Nanobody variants against THAP domain-containing protein 1

The target is THAP domain-containing protein 1 from Pseudocrenilabrinae, possibly a single domain of it.

Target sequence: MDRTCCVVGCNVRSHDREGKKLDNGLSFHRFPSWRQREGSHVSDSTKQRRQAWIAAVRRADIEFSAIPSFLLVCSRHFLSGEF

Starting nanobody, numbered sequentially along the chain: QVQLVESGGGLVQPGGSLRLSCAASGSIGIYVEMGWYRQAPGKQRELVAHIYINGDTEYADSVKGRFTISRDNAKNTVYLQMNSLKPEDTAVYYCNERGVPRFDPSGNPIKLYESWGQGTQVTVSS

Backbone model:
Amino acid sequence: MDRTCCVVGCNVRSHDREGKKLDNGLSFHRFPSWRQREGSHVSDSTKQRRQAWIAAVRRADIEFSAIPSFLLVCSRHFLSGEF
Amino acid sequence: QVQLVESGGGLVQPGGSLRLSCAASGSIGIYVEMGWYRQAPGKQRELVAHIYINGDTEYADSVKGRFTISRDNAKNTVYLQMNSLKPEDTAVYYCNERGVPRFDPSGNPIKLYESWGQGTQVTVSS
Repeated sequence: MDRTCCVVGCNVRSHDREGKKLDNGLSFHRFPSWRQREGSHVSDSTKQRRQAWIAAVRRADIEFSAIPSFLLVCSRHFLSGEF
Repeated sequence: QVQLVESGGGLVQPGGSLRLSCAASGSIGIYVEMGWYRQAPGKQRELVAHIYINGDTEYADSVKGRFTISRDNAKNTVYLQMNSLKPEDTAVYYCNERGVPRFDPSGNPIKLYESWGQGTQVTVSS
């Protein structure tokens, strides 16, 4: 599946224009889910993480309740370690 | 700590050209966007030109076709080539650096930062 980084000014892709997967070592990550039915601690923690991702990406078109699955952040934006 | 130092400003006649440079020190990686802003006396600071980490550029309408932003990653330097200068371009020009979104190893966002140079005066006058 062709993927594109949603960060404005990054827009790195998983595939070239010919559809060939790029060997660039990048992974693509969805926005965190809000897990609201697993207790208040989990709900609060996952809500805060999801809100923080929305704020960090700085796109006005992202709504907490309805984040499209094609909105991805590439691994270029993550420090080394856990992704 | 990133420090931004502008140079290349000065006095020029209408129709002339200047090239501004902004040298950045410290940790400059592929994780920062850079740009030029300007502020004339009594006016708000406004965007002039911006360059993203992928190389895409953005310009204020008033400078499109006359100004070109470019970046030399080997020298940690961003440039603004200003051609066909007009009296309306008179202002202090500031270099700006802004972090792109980043996440720590646990997946938590790192606070974004913004840095400004001290500015360089550009005066376009007969």

Every structure and binding outcome here is a computational prediction, not a measurement.

Q: Is Phe103Gly/Pro105Ser predicted to be affinity-enhancing, affinity-reducing or affinity-neutral?

A: Affinity-reducing. In the starting design, our baseline, these CDR3 residues pack against the target: Phe103 on Trp53, Ala56, His77 and Phe78, and Pro105 on Leu79. The variant has no reliable pose, plausibly because both changes remove nonpolar surface.

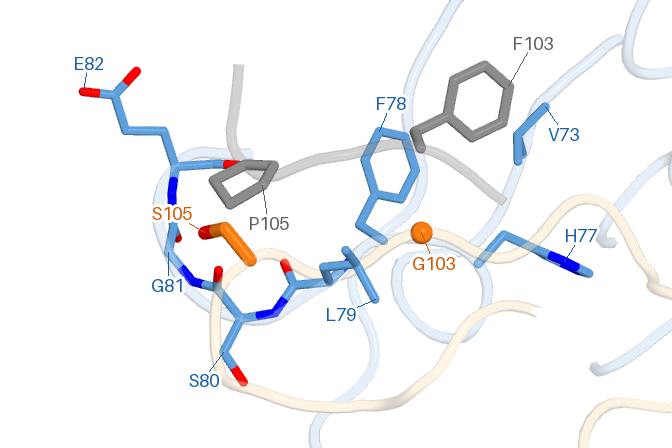
Phe103Gly/Pro105Ser laid onto the baseline pose near target His77, Phe78 and Leu79, with old side chains gray, new ones orange and target residues blue. Only one of the repeated predictions is pictured each time, with dashes for its possible hydrogen bonds; the description keeps to bonds found in a majority of the models.

Q: Could you assess whether Tyr52Phe/Ile53Pro makes a better or a worse binder?

A: A worse one, the prediction says, with uncertain placement. In CDR2, Tyr52 rests on target Val8 and Gly9, and Ile53 on Cys10. Losing the hydroxyl or constraining the backbone with proline could disturb that fit.

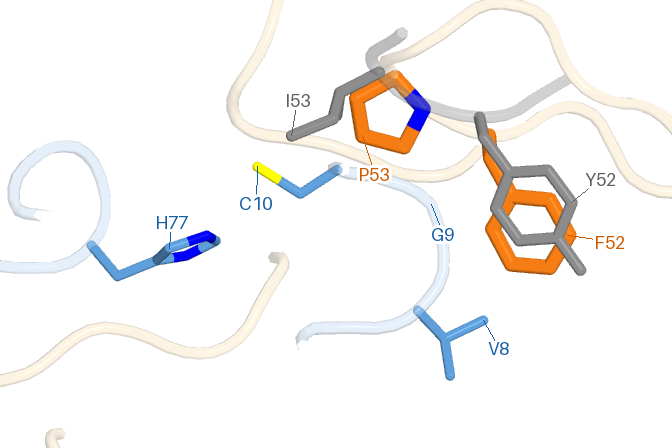
Tyr52Phe/Ile53Pro beside target Val8, Gly9 and Cys10.

Q: Is this binder improved by Ile30Val/Glu33Gly?

A: It appears not; predicted binding worsens sharply, and no dependable pose emerges. The contacts don't explain it: in CDR1, Ile30 has no consistent target contact, and Glu33 only grazes target Val8 and Arg58.

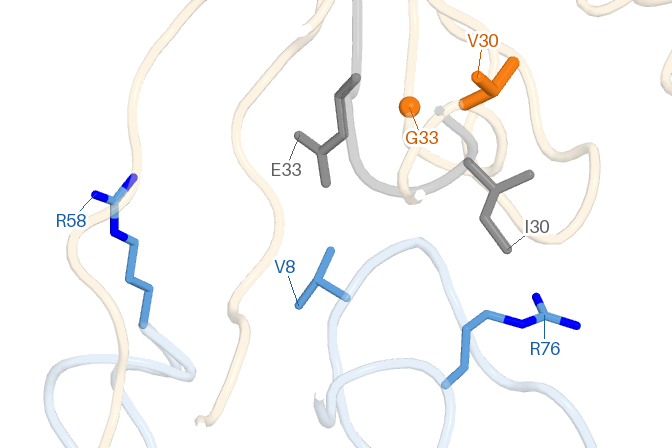
Ile30Val/Glu33Gly with target Val8, Arg58 and Arg76.

Q: If we introduce Gly99Trp/Arg102Leu, should we expect the binder to improve?

A: Yes, improvement is expected, and this becomes the baseline. In CDR3, Gly99's backbone hydrogen bond to target Arg58 gives way to Trp99 packing on Leu79. Where Arg102 only brushed the target, Leu102 packs on Val7, Val57 and His77 and forms a backbone hydrogen bond with His77. Leucine probably suits this largely nonpolar patch better than a charge, though the credit cannot be divided. Binder Asn54 and Val100 also gain hydrogen bonds, while Pro101 shifts from target Val7 and Ala56 toward Leu79.

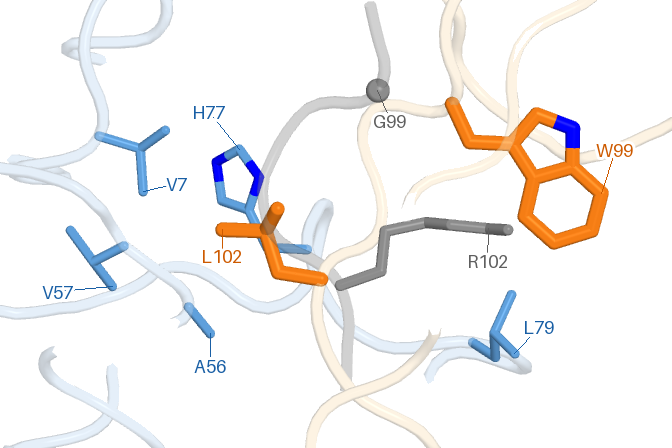
Gly99Trp/Arg102Leu among target Val7, Val57, His77 and Leu79.

Q: Judge the Asn54Glu/Pro101Asp variant: does predicted binding drop?

A: Yes, steeply, leaving no trustworthy pose. In the baseline, CDR2's Asn54 hydrogen-bonds to target Gly9 and Asn11, and Pro101 packs on His77 and Leu79. Glutamate may fit the first site poorly, and aspartate would put charge beside a leucine.

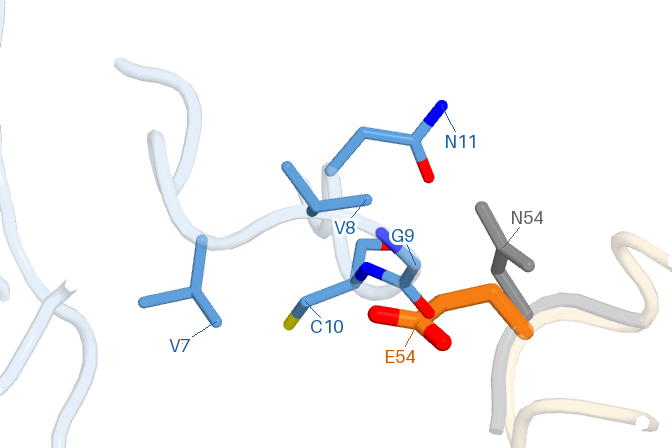
Asn54Glu laid onto the baseline pose by target Gly9, Cys10 and Asn11.

Q: How would you categorise the predicted effect of Ile30Tyr/Tyr52Glu on affinity?

A: Strongly affinity-reducing, without a settled pose. Binder Ile30 hardly reaches target Leu79, while Tyr52 lies against Gly9. Trading that ring for a charge may cost packing, although the added bulk at 30 could also matter.

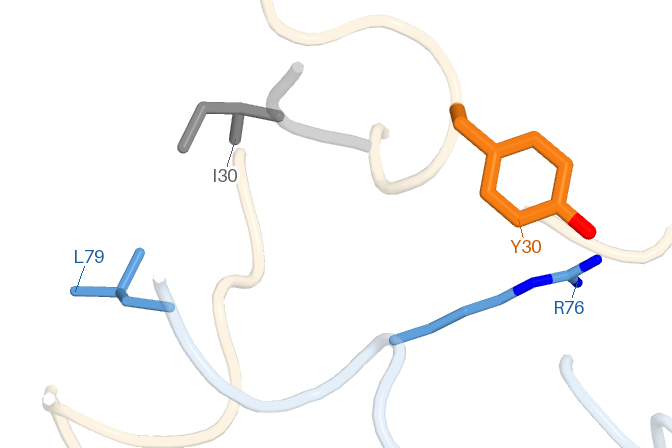
Ile30Tyr laid onto the baseline pose near target Arg76 and Leu79.

Q: Does Asn54Gln/Pro109Ile turn this into a better or a worse binder?

A: A much worse one, as modelled, with no clear placement. Glutamine holds its amide one carbon farther out, perhaps spoiling Asn54's hydrogen bonds. Branched isoleucine may crowd the target helix where CDR3's Pro109 meets Ala52 and Ala56.

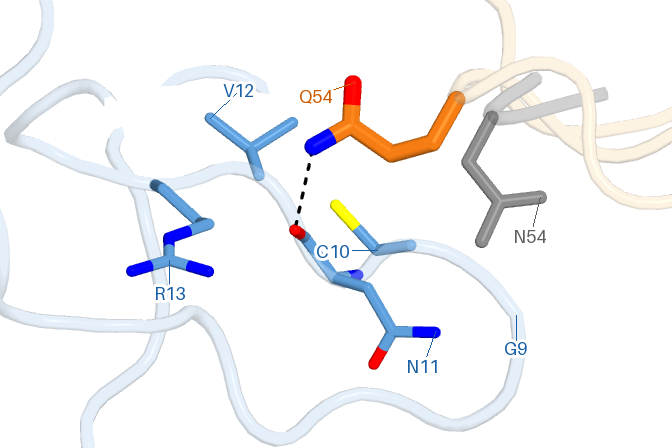
Asn54Gln beside target Gly9, Cys10 and Asn11.

Q: Does Asn54Arg/Leu102Gln improve this binder?

A: It appears not; computed binding worsens greatly. Arg54 hydrogen-bonds to the target's Cys10 backbone and packs on Cys10 and Val12, but loses the bonds to Gly9 and Asn11 and sits near the like-charged Arg76. Polar Gln102 keeps only the His77 packing, losing Val7, Val57 and the backbone bond. Both changes plausibly hurt.

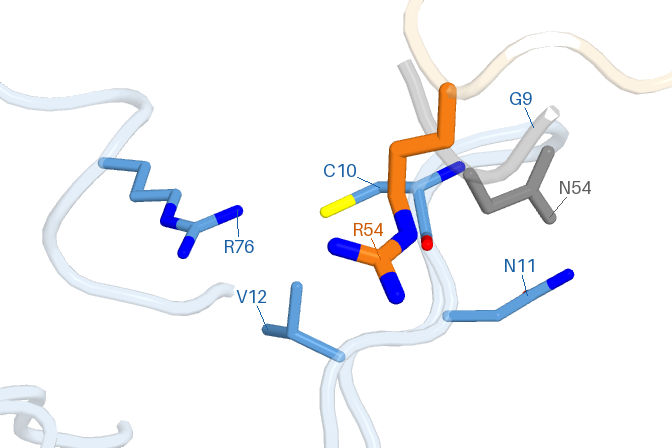
Asn54Arg with target Cys10, Val12 and Arg76.

Q: With Pro101Trp/Pro109Ala, should we expect improvement?

A: Yes, better binding is expected, and this is the new baseline. The changed residues themselves touch less: Trp101 keeps target Leu79 but not His77, and Ala109 keeps Ala52 but not Ala56. Elsewhere, binder Leu102 reaches Ala56, Tyr52 regains Val8, and Ile53 forms a backbone hydrogen bond with Gly9. Replacing two rigid prolines may let the binder settle more closely.

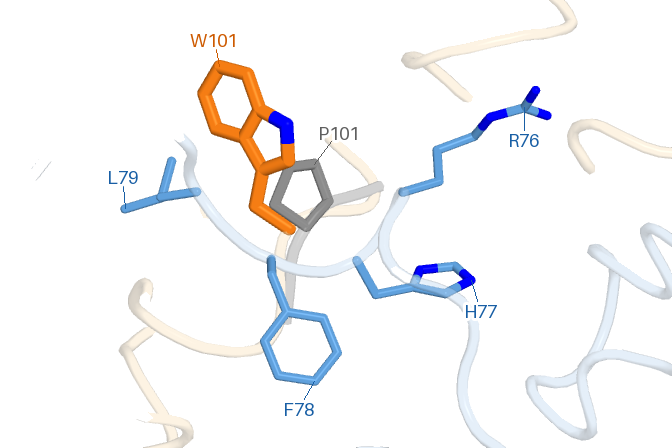
Pro101Trp near target His77 and Leu79.

Q: Judge Val100Ala/Asp104Pro: does modelled binding fall?

A: Yes, it falls a long way, and the pose is unresolved. Binder Val100 packs on target Arg76 and His77, while Asp104 only skims Phe78 and Leu79. Alanine offers less packing, and proline could distort the backbone next to the binder's Phe103.

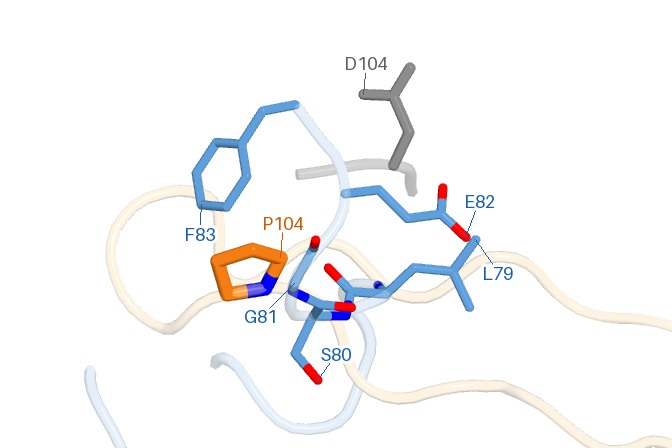
Asp104Pro laid onto the baseline pose near target Leu79 through Phe83.

Q: In the predictions, does Pro105Phe/Gly107Met enhance affinity, reduce it or leave it alone?

A: It reduces affinity greatly, with no credible pose. Binder Pro105 rests on target Leu79, and Gly107's backbone hydrogen-bonds to Arg49 and Trp53. This stretch of CDR3 may rely on the distinctive backbone shapes of proline and glycine.

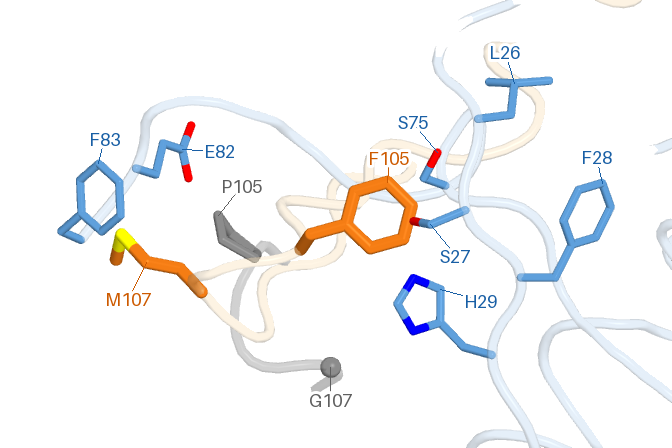
Pro105Phe/Gly107Met laid onto the baseline pose, with target Phe28, His29, Glu82 and Phe83.

Q: Could you assess whether Phe103Val/Gly107Trp gives a better or a worse binder?

A: A far worse one is predicted, with its placement in doubt. Valine is probably too short to span target Trp53, Ala56, Val73 and Phe78 as Phe103 does, and tryptophan may not fit where Gly107 approaches the helix.

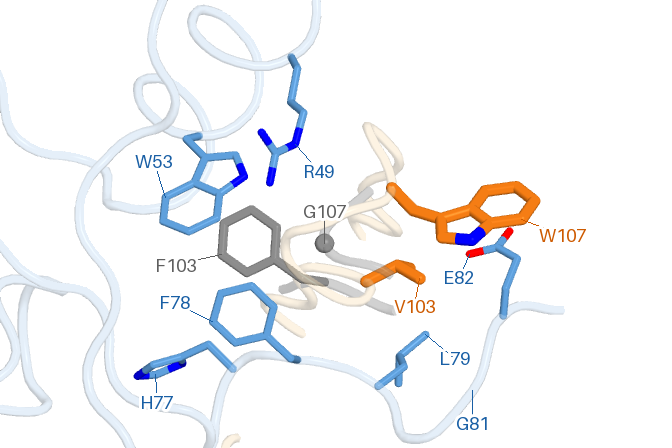
Phe103Val/Gly107Trp with target Arg49, Trp53 and Phe78.

Q: Is the binder improved by Trp101Tyr/Leu102Phe?

A: It appears not; predicted binding worsens. Tyr101 still packs on target Leu79, and Phe102 retains Val7, Ala56 and His77 but loses Val57. Hydrogen bonding to target Gly9 also shifts, with binder Ile53 losing a bond and Asn54 gaining one. The flat ring may fit less snugly than leucine, but these differences are modest.

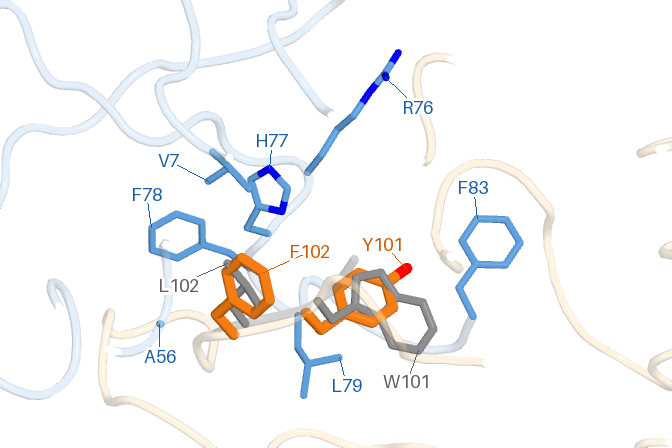
Trp101Tyr/Leu102Phe among target Val7, Ala56, His77 and Leu79.

Q: If we introduce Phe103Glu/Asn108Asp, should we expect stronger binding?

A: No, expect a large decline and no firm pose. Binder Asn108 hydrogen-bonds to target Arg49, which aspartate could in principle pair with. The likelier problem is putting charged glutamate into Phe103's hydrophobic site.

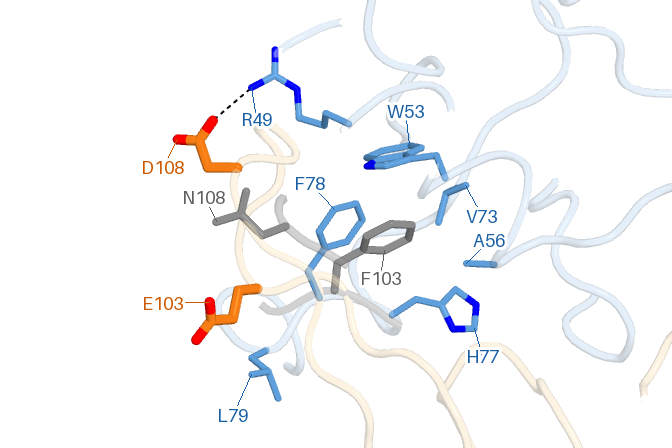
Phe103Glu/Asn108Asp with target Arg49, Trp53, Val73 and Phe78.

Q: Judge Asn54Asp/Trp101Pro: is binding predicted to drop?

A: Yes, heavily, and the binder cannot be placed reliably. Aspartate matches Asn54's size but lacks its side-chain hydrogen-bond donor, which may matter beside target Gly9 and Asn11. Proline removes the ring resting on Leu79, though earlier baselines accommodated it.

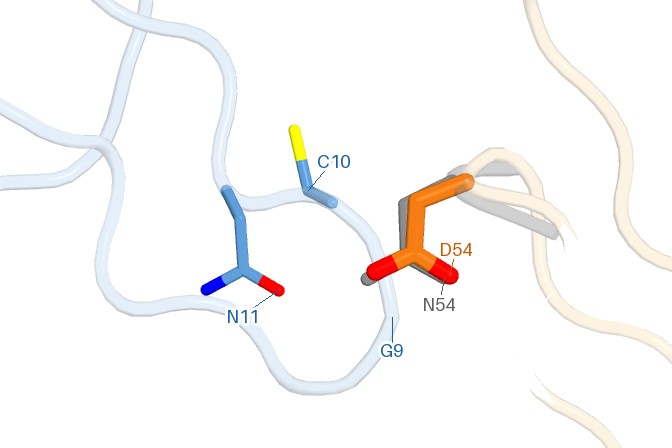
Asn54Asp laid onto the baseline pose by target Gly9, Cys10 and Asn11.

Q: Which category do the predictions give Tyr52Thr/Pro105Leu: affinity-enhancing, affinity-reducing or affinity-neutral?

A: Markedly affinity-reducing, with no convincing pose. Threonine may not cover target Val8 and Gly9 as Tyr52 does. Leucine stays nonpolar beside target Leu79 but lacks Pro105's backbone constraint.

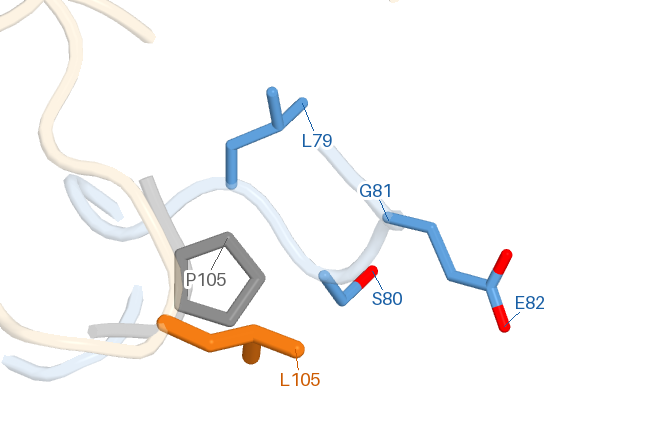
Pro105Leu near target Leu79 through Glu82.

Q: Which design is best overall?

A: The one carrying Gly99Trp/Pro101Trp/Arg102Leu/Pro109Ala. It is predicted to bind far better than the start, with moderate confidence in its interface. Trp99 no longer shows steady target contact.

Final sequence: QVQLVESGGGLVQPGGSLRLSCAASGSIGIYVEMGWYRQAPGKQRELVAHIYINGDTEYADSVKGRFTISRDNAKNTVYLQMNSLKPEDTAVYYCNERWVWLFDPSGNAIKLYESWGQGTQVTVSS

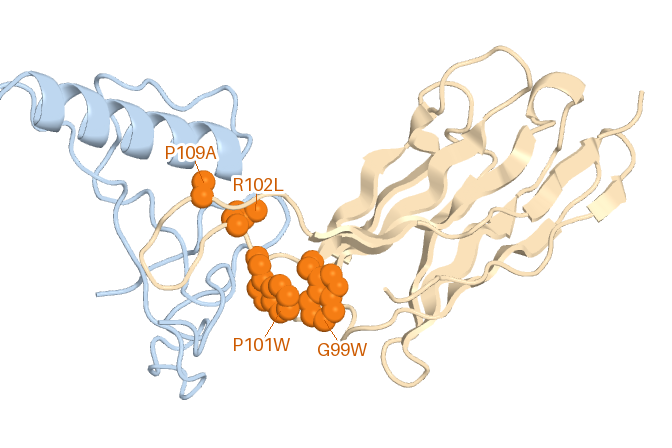
The final complex, with the target pale blue, the binder pale orange and side chains that differ from the start as orange spheres.

Q: What does this target want from a binder?

A: The predictions favor a largely nonpolar CDR3 bridging the target's Arg49–Val57 helix and Arg76–Leu79 loop. Binder Leu102 and Phe103 form the core, with aliphatic and aromatic packing plus backbone hydrogen bonds to that loop. Val100 meets target Arg76 and His77, while Trp101, Pro105 and Ile110 cover Leu79. Binder Ser106, Gly107 and Asn108 hydrogen-bond to target Arg49, and a small residue at 109 fits against Ala52. In CDR2, the predictions favor Tyr52, Ile53 and Asn54 along the target's Val8–Asn11 loop.

They disfavor polar residues at binder position 102, small or charged ones at 103, bulk at 107, and every replacement tried for Tyr52, Asn54 and Pro105. Since all changes came in pairs, each single-position preference remains an inference.